# Mutating a helical minibinder against a DUF1476 protein

Target, a DUF1476 domain-containing protein from Alphaproteobacteria: MRSGFVEREEAIEKKFQHDNEIQFKVIARRNRLFGYWAGEQLELQGTELESYAAKIVNHTIRNPTELSLVEKVFDDFQENDVPFTKHQIGKQLLYFQNDAQKEIKAGIAI

Starting binder, 66 residues: QTLAEEIEKNREYYLNQEANKAKKMLEDLKKQGASDKELKRVYKRMMAYVEKQFKKFVKAFLKANQ

This is the structural model for those sequences.
Amino acid sequence: MRSGFVEREEAIEKKFQHDNEIQFKVIARRNRLFGYWAGEQLELQGTELESYAAKIVNHTIRNPTELSLVEKVFDDFQENDVPFTKHQIGKQLLYFQNDAQKEIKAGIAI
Amino acid sequence: QTLAEEIEKNREYYLNQEANKAKKMLEDLKKQGASDKELKRVYKRMMAYVEKQFKKFVKAFLKANQ
Repeated sequence: MRSGFVEREEAIEKKFQHDNEIQFKVIARRNRLFGYWAGEQLELQGTELESYAAKIVNHTIRNPTELSLVEKVFDDFQENDVPFTKHQIGKQLLYFQNDAQKEIKAGIAI
Repeated sequence: QTLAEEIEKNREYYLNQEANKAKKMLEDLKKQGASDKELKRVYKRMMAYVEKQFKKFVKAFLKANQ
């Protein structure tokens, strides 16, 4: 009597798990790409660039909001005379969000 | 605040967001006649998965910062 219900239970759990896995992968990839981009605008190279990118990735562990991430990069840019606005930085984060989604979905899609 | 305290705040934020998604998805099962007991069982499995995934997320980020 509940056979079809059990199948829908499993399908919902699988979809929930899939969406969760995609979200984590997208955020990690987005933040890495964004951190490299921002570090390059700050004229960082080599180890300094890697360290900056790691700080950007690590920021989400401490504060998961996109606004706080944009504000962090904006403050760094202002301190180093990089003339990006918060709006422009936010558009870059959105670009990397979309790029990461395409890449992760292509890697998982069958 | 310490890193551990910040991670715990992020965990709470993340779990709350996922709980809301899970509850929305389970509304379809409820409309199809699932009992409260069945809904609670599925929800517990969903949230157990979320907890495991957050631990993996934190571990991966901490390793990347070594």

The binder's two helices lay against a mostly helical site. One target stretch, from Phe5 to Phe24, mixed charged and polar side chains with the hydrophobic Ile12 and Phe16; another ran from Asn58 to Thr65. All structures and effects described here were computed, and none was measured experimentally. Each step was compared with the reference, the best design up to that point.

## Step 1: Val50Glu

Val50Glu, in binder helix 2, reduced predicted binding. Valine had packed against target Phe16. Glutamate kept that contact and added a hydrogen bond to target Asn20, but binder Lys21 lost its bond to target Gln23. Placing a charge beside an aromatic ring probably cost more than the new bond returned.

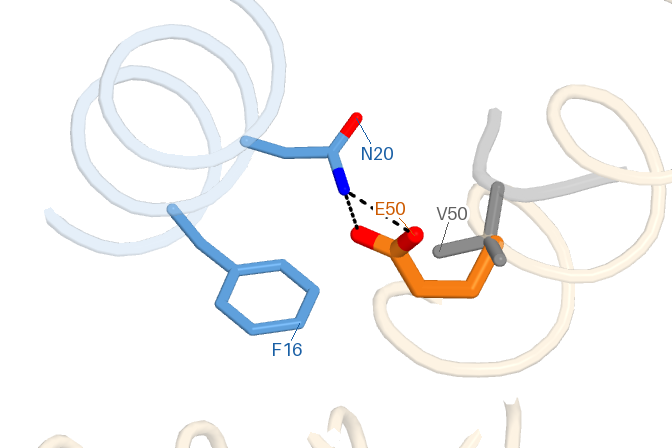
Val50Glu beside target Phe16 and Asn20, with the old side chain gray, the new one orange and target residues blue. In every panel, a dashed line is a polar contact in that particular model; the text follows the consensus of the predictions, so the two can differ.

## Step 2: Phe61Asn

Predicted binding was essentially unchanged by Phe61Asn, near the end of helix 2. Both side chains touched target Ile61, and binder Leu62 now joined in, perhaps compensating for the missing ring. The reference kept phenylalanine.

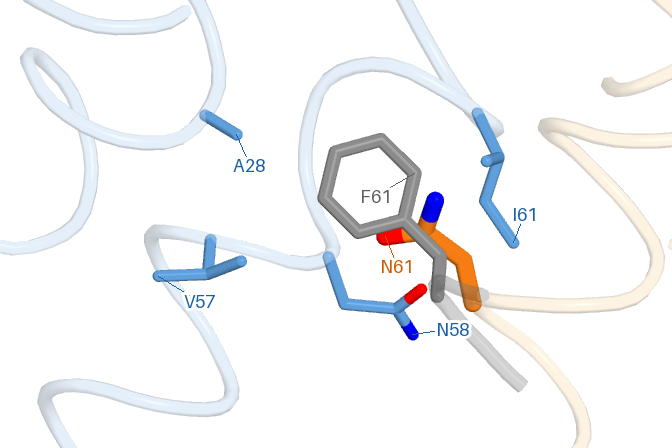
Phe61Asn with target Ala28, Val57, Asn58 and Ile61.

## Step 3: Glu18Tyr

With Glu18Tyr in helix 1, predicted binding was reduced. Glutamate had only grazed target Phe16, Asn20 and Gln23, whereas tyrosine rested on the first two. Binder Tyr13 reached target Thr65, but binder Lys21 again lost its bond to Gln23. The bulky ring may have disturbed its neighbors.

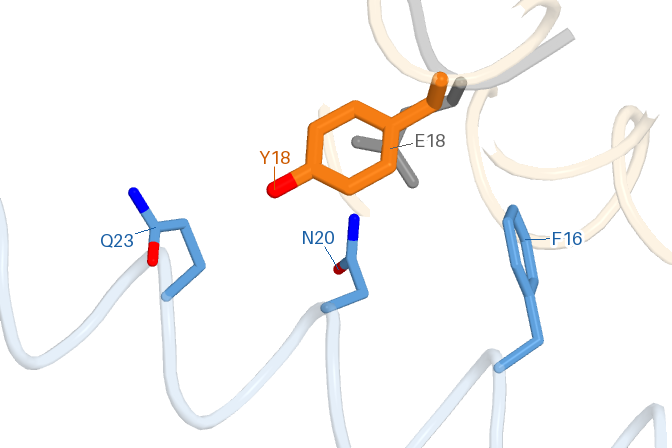
Glu18Tyr with target Phe16, Asn20 and Gln23.

## Step 4: Val50Arg

Val50Arg sharply reduced predicted binding. Where valine had met target Phe16, arginine left the complex without a reliable model. Since both charges had fared poorly, this position appeared to suit a compact, nonpolar side chain.

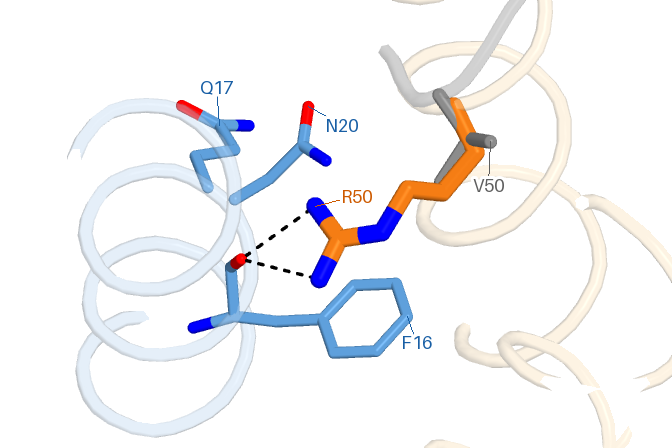
Val50Arg near target Phe16, Gln17 and Asn20.

## Step 5: Asn10Ser and Ala34Gln

Together, Asn10Ser and Ala34Gln improved predicted binding. In helix 1, asparagine had hydrogen-bonded to the backbone of target Thr60 and Ile61. The shorter serine bonded to that of Ile61 and Arg62, staying against Pro64. In the binder's loop, glutamine preserved alanine's contact with target Phe5 and added a hydrogen bond to target Glu9.

These gains apparently outweighed the loss of two other Phe5 contacts and of binder Arg41's salt bridge to Glu9. Neither mutation was tested alone, so the credit could not be divided. The double mutant became the reference.

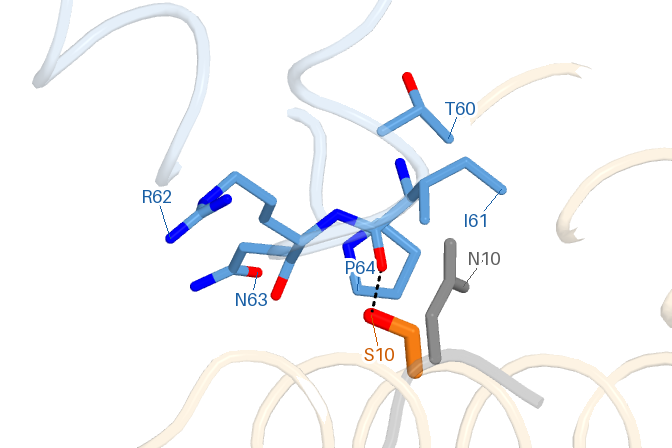
Asn10Ser beside target residues Thr60 to Pro64.

## Step 6: Arg45Phe

Arg45Phe, in helix 2, reduced predicted binding. Arginine had formed salt bridges with target Glu9 and Glu13, while phenylalanine merely leaned on Glu13. Binder Arg41 recovered its bridge to Glu9, but this acidic patch still seemed to favor a positive charge at position 45.

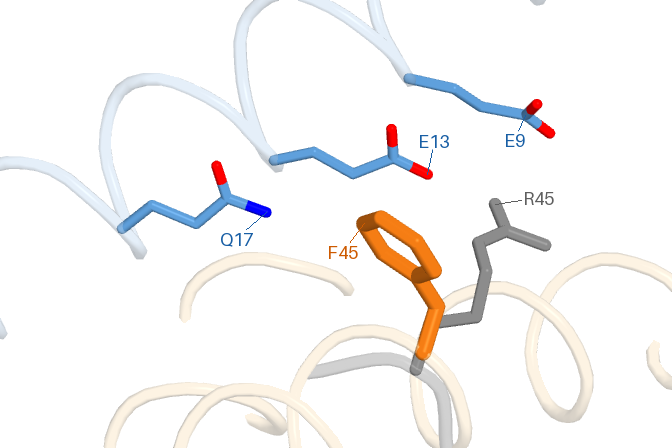
Arg45Phe with target Glu9, Glu13 and Gln17.

## Step 7: Phe57Lys

Predicted binding improved with Phe57Lys in helix 2. Like the ring it replaced, lysine lay against target Phe24, plausibly using its hydrocarbon stem while its charge stayed in water. Binder Ser10 also shifted one backbone bond from target Arg62 to Thr60. These contacts did not clearly explain the gain. Lys57 joined Ser10 and Gln34 in the reference.

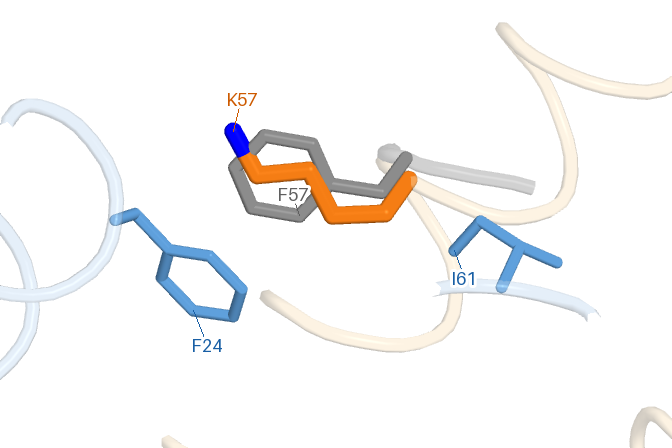
Phe57Lys with target Phe24 and Ile61.

## Step 8: Ser10Arg and Tyr49His

Combining Ser10Arg with Tyr49His greatly reduced predicted binding. Arginine kept only one of serine's two backbone bonds, that to target Thr60. In helix 2, histidine retained tyrosine's packing on target Gln17 and Asn20, but hydrogen-bonded to Asn20 instead of Glu21. Binder Leu3 and Val42 also lost contact with target Arg62 and Glu13, respectively. Crowding at position 10 was plausible, although either mutation could have been responsible.

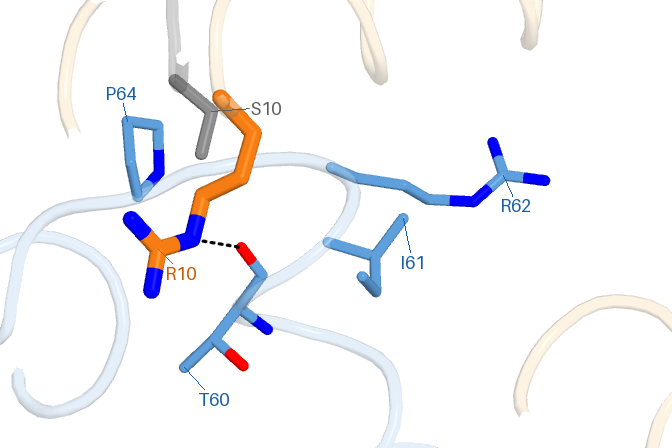
Ser10Arg with target Thr60, Ile61, Arg62 and Pro64.

## Step 9: Met46Arg

A large reduction in predicted binding followed Met46Arg, in helix 2. Methionine had packed against target Phe16; with arginine, no dependable binding arrangement emerged. The charged group probably fitted poorly into this hydrophobic center.

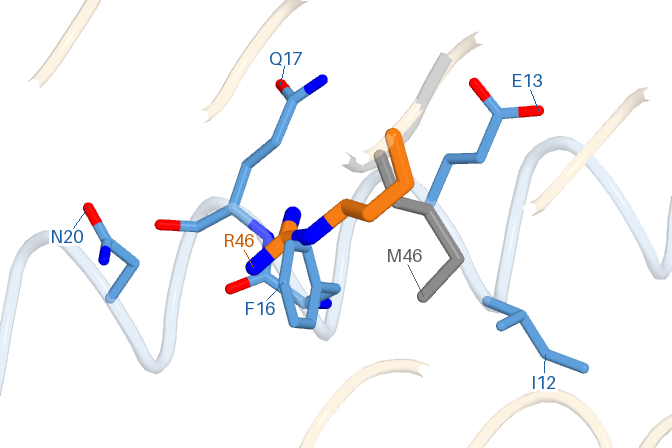
Met46Arg, laid onto the earlier design's pose, near target Ile12, Glu13 and Phe16.

## Step 10: Tyr14Phe

Tyr14Phe, in helix 1, left predicted binding about the same. Removing the hydroxyl abolished a hydrogen bond to target Asn20, while the ring stayed on target Phe24. The bond therefore seemed dispensable here, though the reference retained tyrosine.

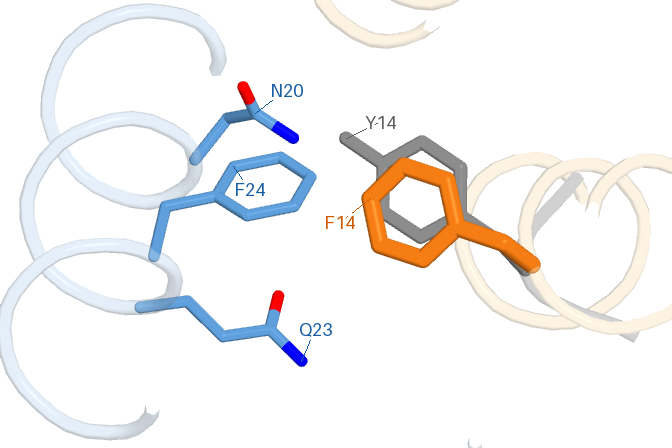
Tyr14Phe with target Asn20, Gln23 and Phe24.

## Step 11: Tyr13Phe and Tyr49Asp

The pair Tyr13Phe and Tyr49Asp reduced predicted binding. Phenylalanine in helix 1 maintained contact with target Pro64 and added Thr65. Aspartate held on to target Gln17 but lost Asn20 and the hydrogen bond to Glu21, which its charge would tend to repel. Binder Tyr14 also lost its contacts. Aspartate was the likelier cause, but was not tested separately.

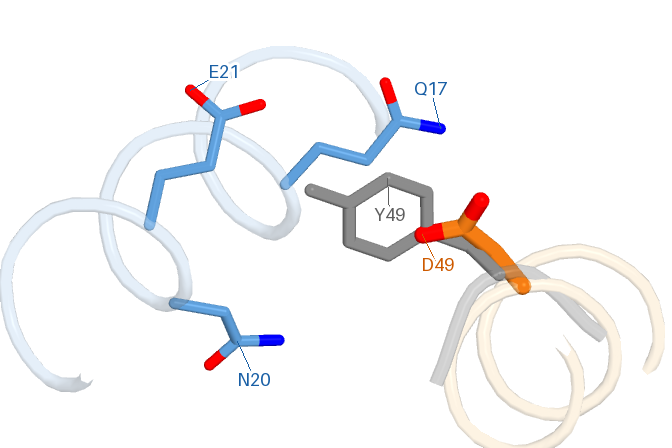
Tyr49Asp with target Gln17, Asn20 and Glu21.

## Step 12: Tyr13Glu

Predicted binding was reduced by Tyr13Glu. Glutamate still touched target Pro64, but binder Ser10, Tyr14 and Lys21 lost contacts with target Pro64, Phe24 and Gln23, respectively. An aromatic ring against the proline may have helped seat helix 1.

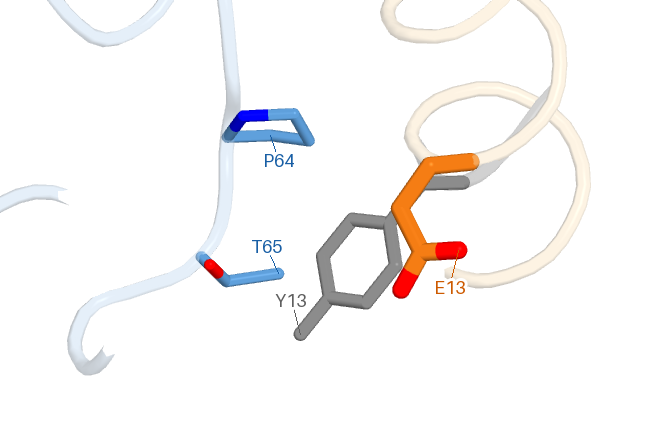
Tyr13Glu with target Pro64 and Thr65.

## Step 13: Met46Trp

Met46Trp reduced predicted binding severely. Methionine's contact with target Phe16 gave way to a complex that could not be modelled with confidence. Taken with Met46Arg, this suggested that hydrophobicity alone was insufficient and that space here was limited.

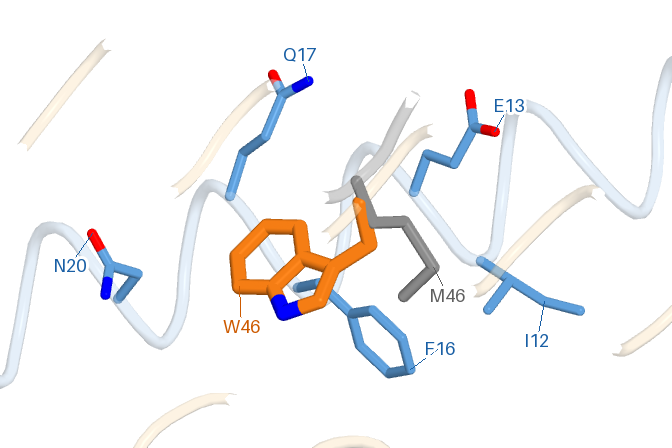
Met46Trp near target Ile12, Glu13 and Phe16.

## Step 14: Glu6Tyr and Lys21Trp

With Glu6Tyr and Lys21Trp, both in helix 1, predicted binding was much reduced. Glutamate had formed a salt bridge with target Arg62, and lysine a hydrogen bond with target Gln23. No trustworthy model remained to show what the rings did, and lost polar pairing or added bulk at either position could have been the cause.

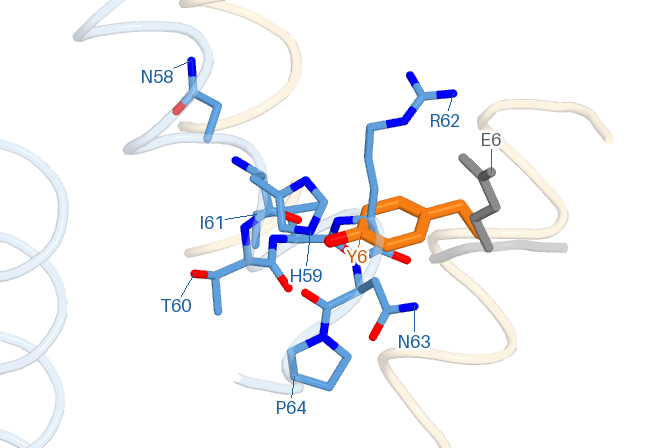
Glu6Tyr, laid onto the earlier design's pose, near target Ile61, Arg62 and Pro64.

## Step 15: Leu26Ile and Leu29Arg

Leu26Ile and Leu29Arg, in helix 1, jointly reduced predicted binding. Position 26 went from brushing target Ile12 to making no consistent contact. Leu29 had covered target Arg8, Glu9 and Ile12, whereas arginine met only Ile12. New salt bridges formed nearby, but binder Met25 lost Ile12, and Tyr14 and Lys21 also lost contacts. Poorer hydrophobic packing was a likely explanation, though neither mutation was isolated.

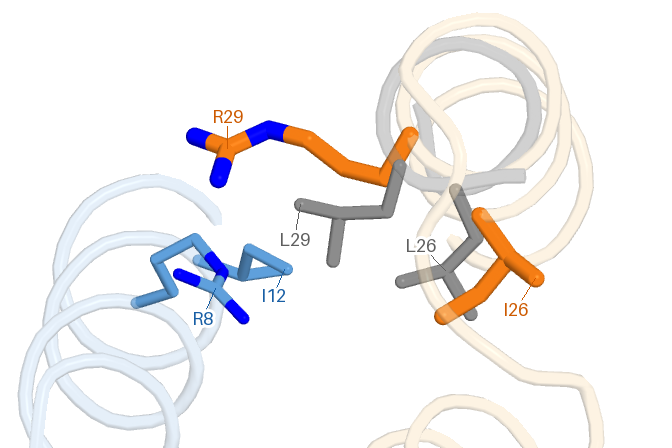
Leu29Arg and Leu26Ile near target Arg8 and Ile12, with the old binder laid onto the new pose.

## Step 16: Tyr14Phe and Tyr49Arg

Pairing Tyr14Phe with Tyr49Arg reduced predicted binding. Position 14 no longer held target Asn20 or Phe24. Arginine hydrogen-bonded to target Gln17 but gave up tyrosine's contacts with Asn20 and Glu21. Because Tyr14Phe alone had been neutral, the loss pointed to Tyr49Arg, by itself or in combination.

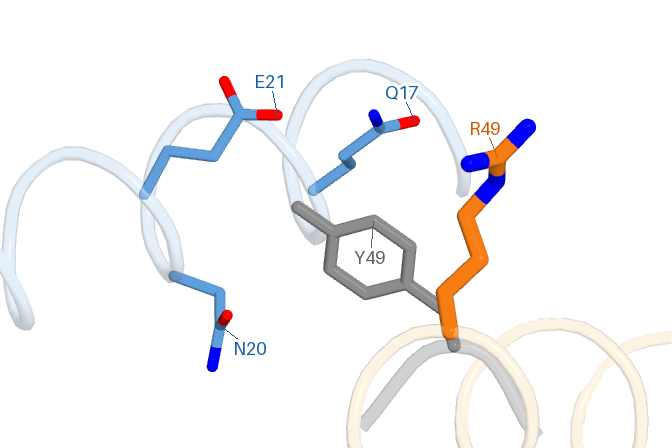
Tyr49Arg with target Gln17, Asn20 and Glu21.

## The resulting design

The best design carried Asn10Ser, Ala34Gln and Phe57Lys. Its interface was modelled with confidence, and its predicted binding was greatly improved over the start.

Final sequence: QTLAEEIEKSREYYLNQEANKAKKMLEDLKKQGQSDKELKRVYKRMMAYVEKQFKKKVKAFLKANQ

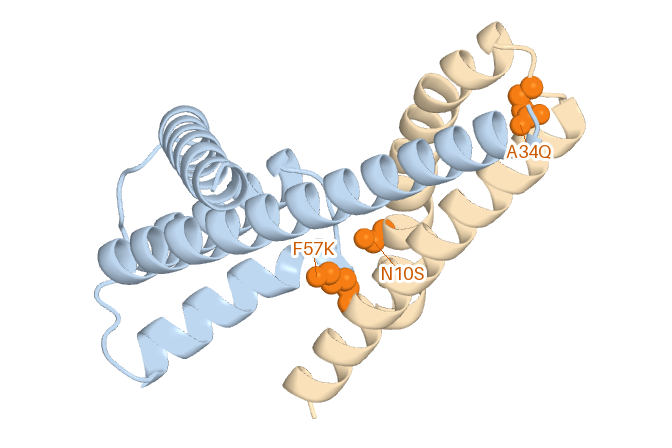
The final complex, with the target pale blue, the binder pale orange and the mutated side chains as orange spheres.

## What the target favors

The predictions favored a close-fitting hydrophobic center. Binder Ala22, Met25, Met46 and Val50 surrounded target Phe16, while Met25 and Leu29 covered target Ile12. Charge at binder position 46 or 50 was unfavorable, as were large rings at 46 and 18.

Around this center, the predictions favored complementary polar groups: binder Arg45 against target Glu9 and Glu13, and Ser10 on the target backbone together with Gln34 beside Glu9. Binder Glu6 and Lys21, facing target Arg62 and Gln23, appeared worth keeping, although they were replaced only together.

Tyrosine was preferred to glutamate at binder position 13, over target Pro64, and every variant lacking Tyr49 fared worse, though each carried a second mutation. Rings were not needed everywhere: against target Phe24, position 14 accepted tyrosine or phenylalanine but position 57 favored lysine, and position 61 tolerated asparagine. Overall, the predictions favored preserving the central fit and warned against gaining one contact at the expense of its neighbors.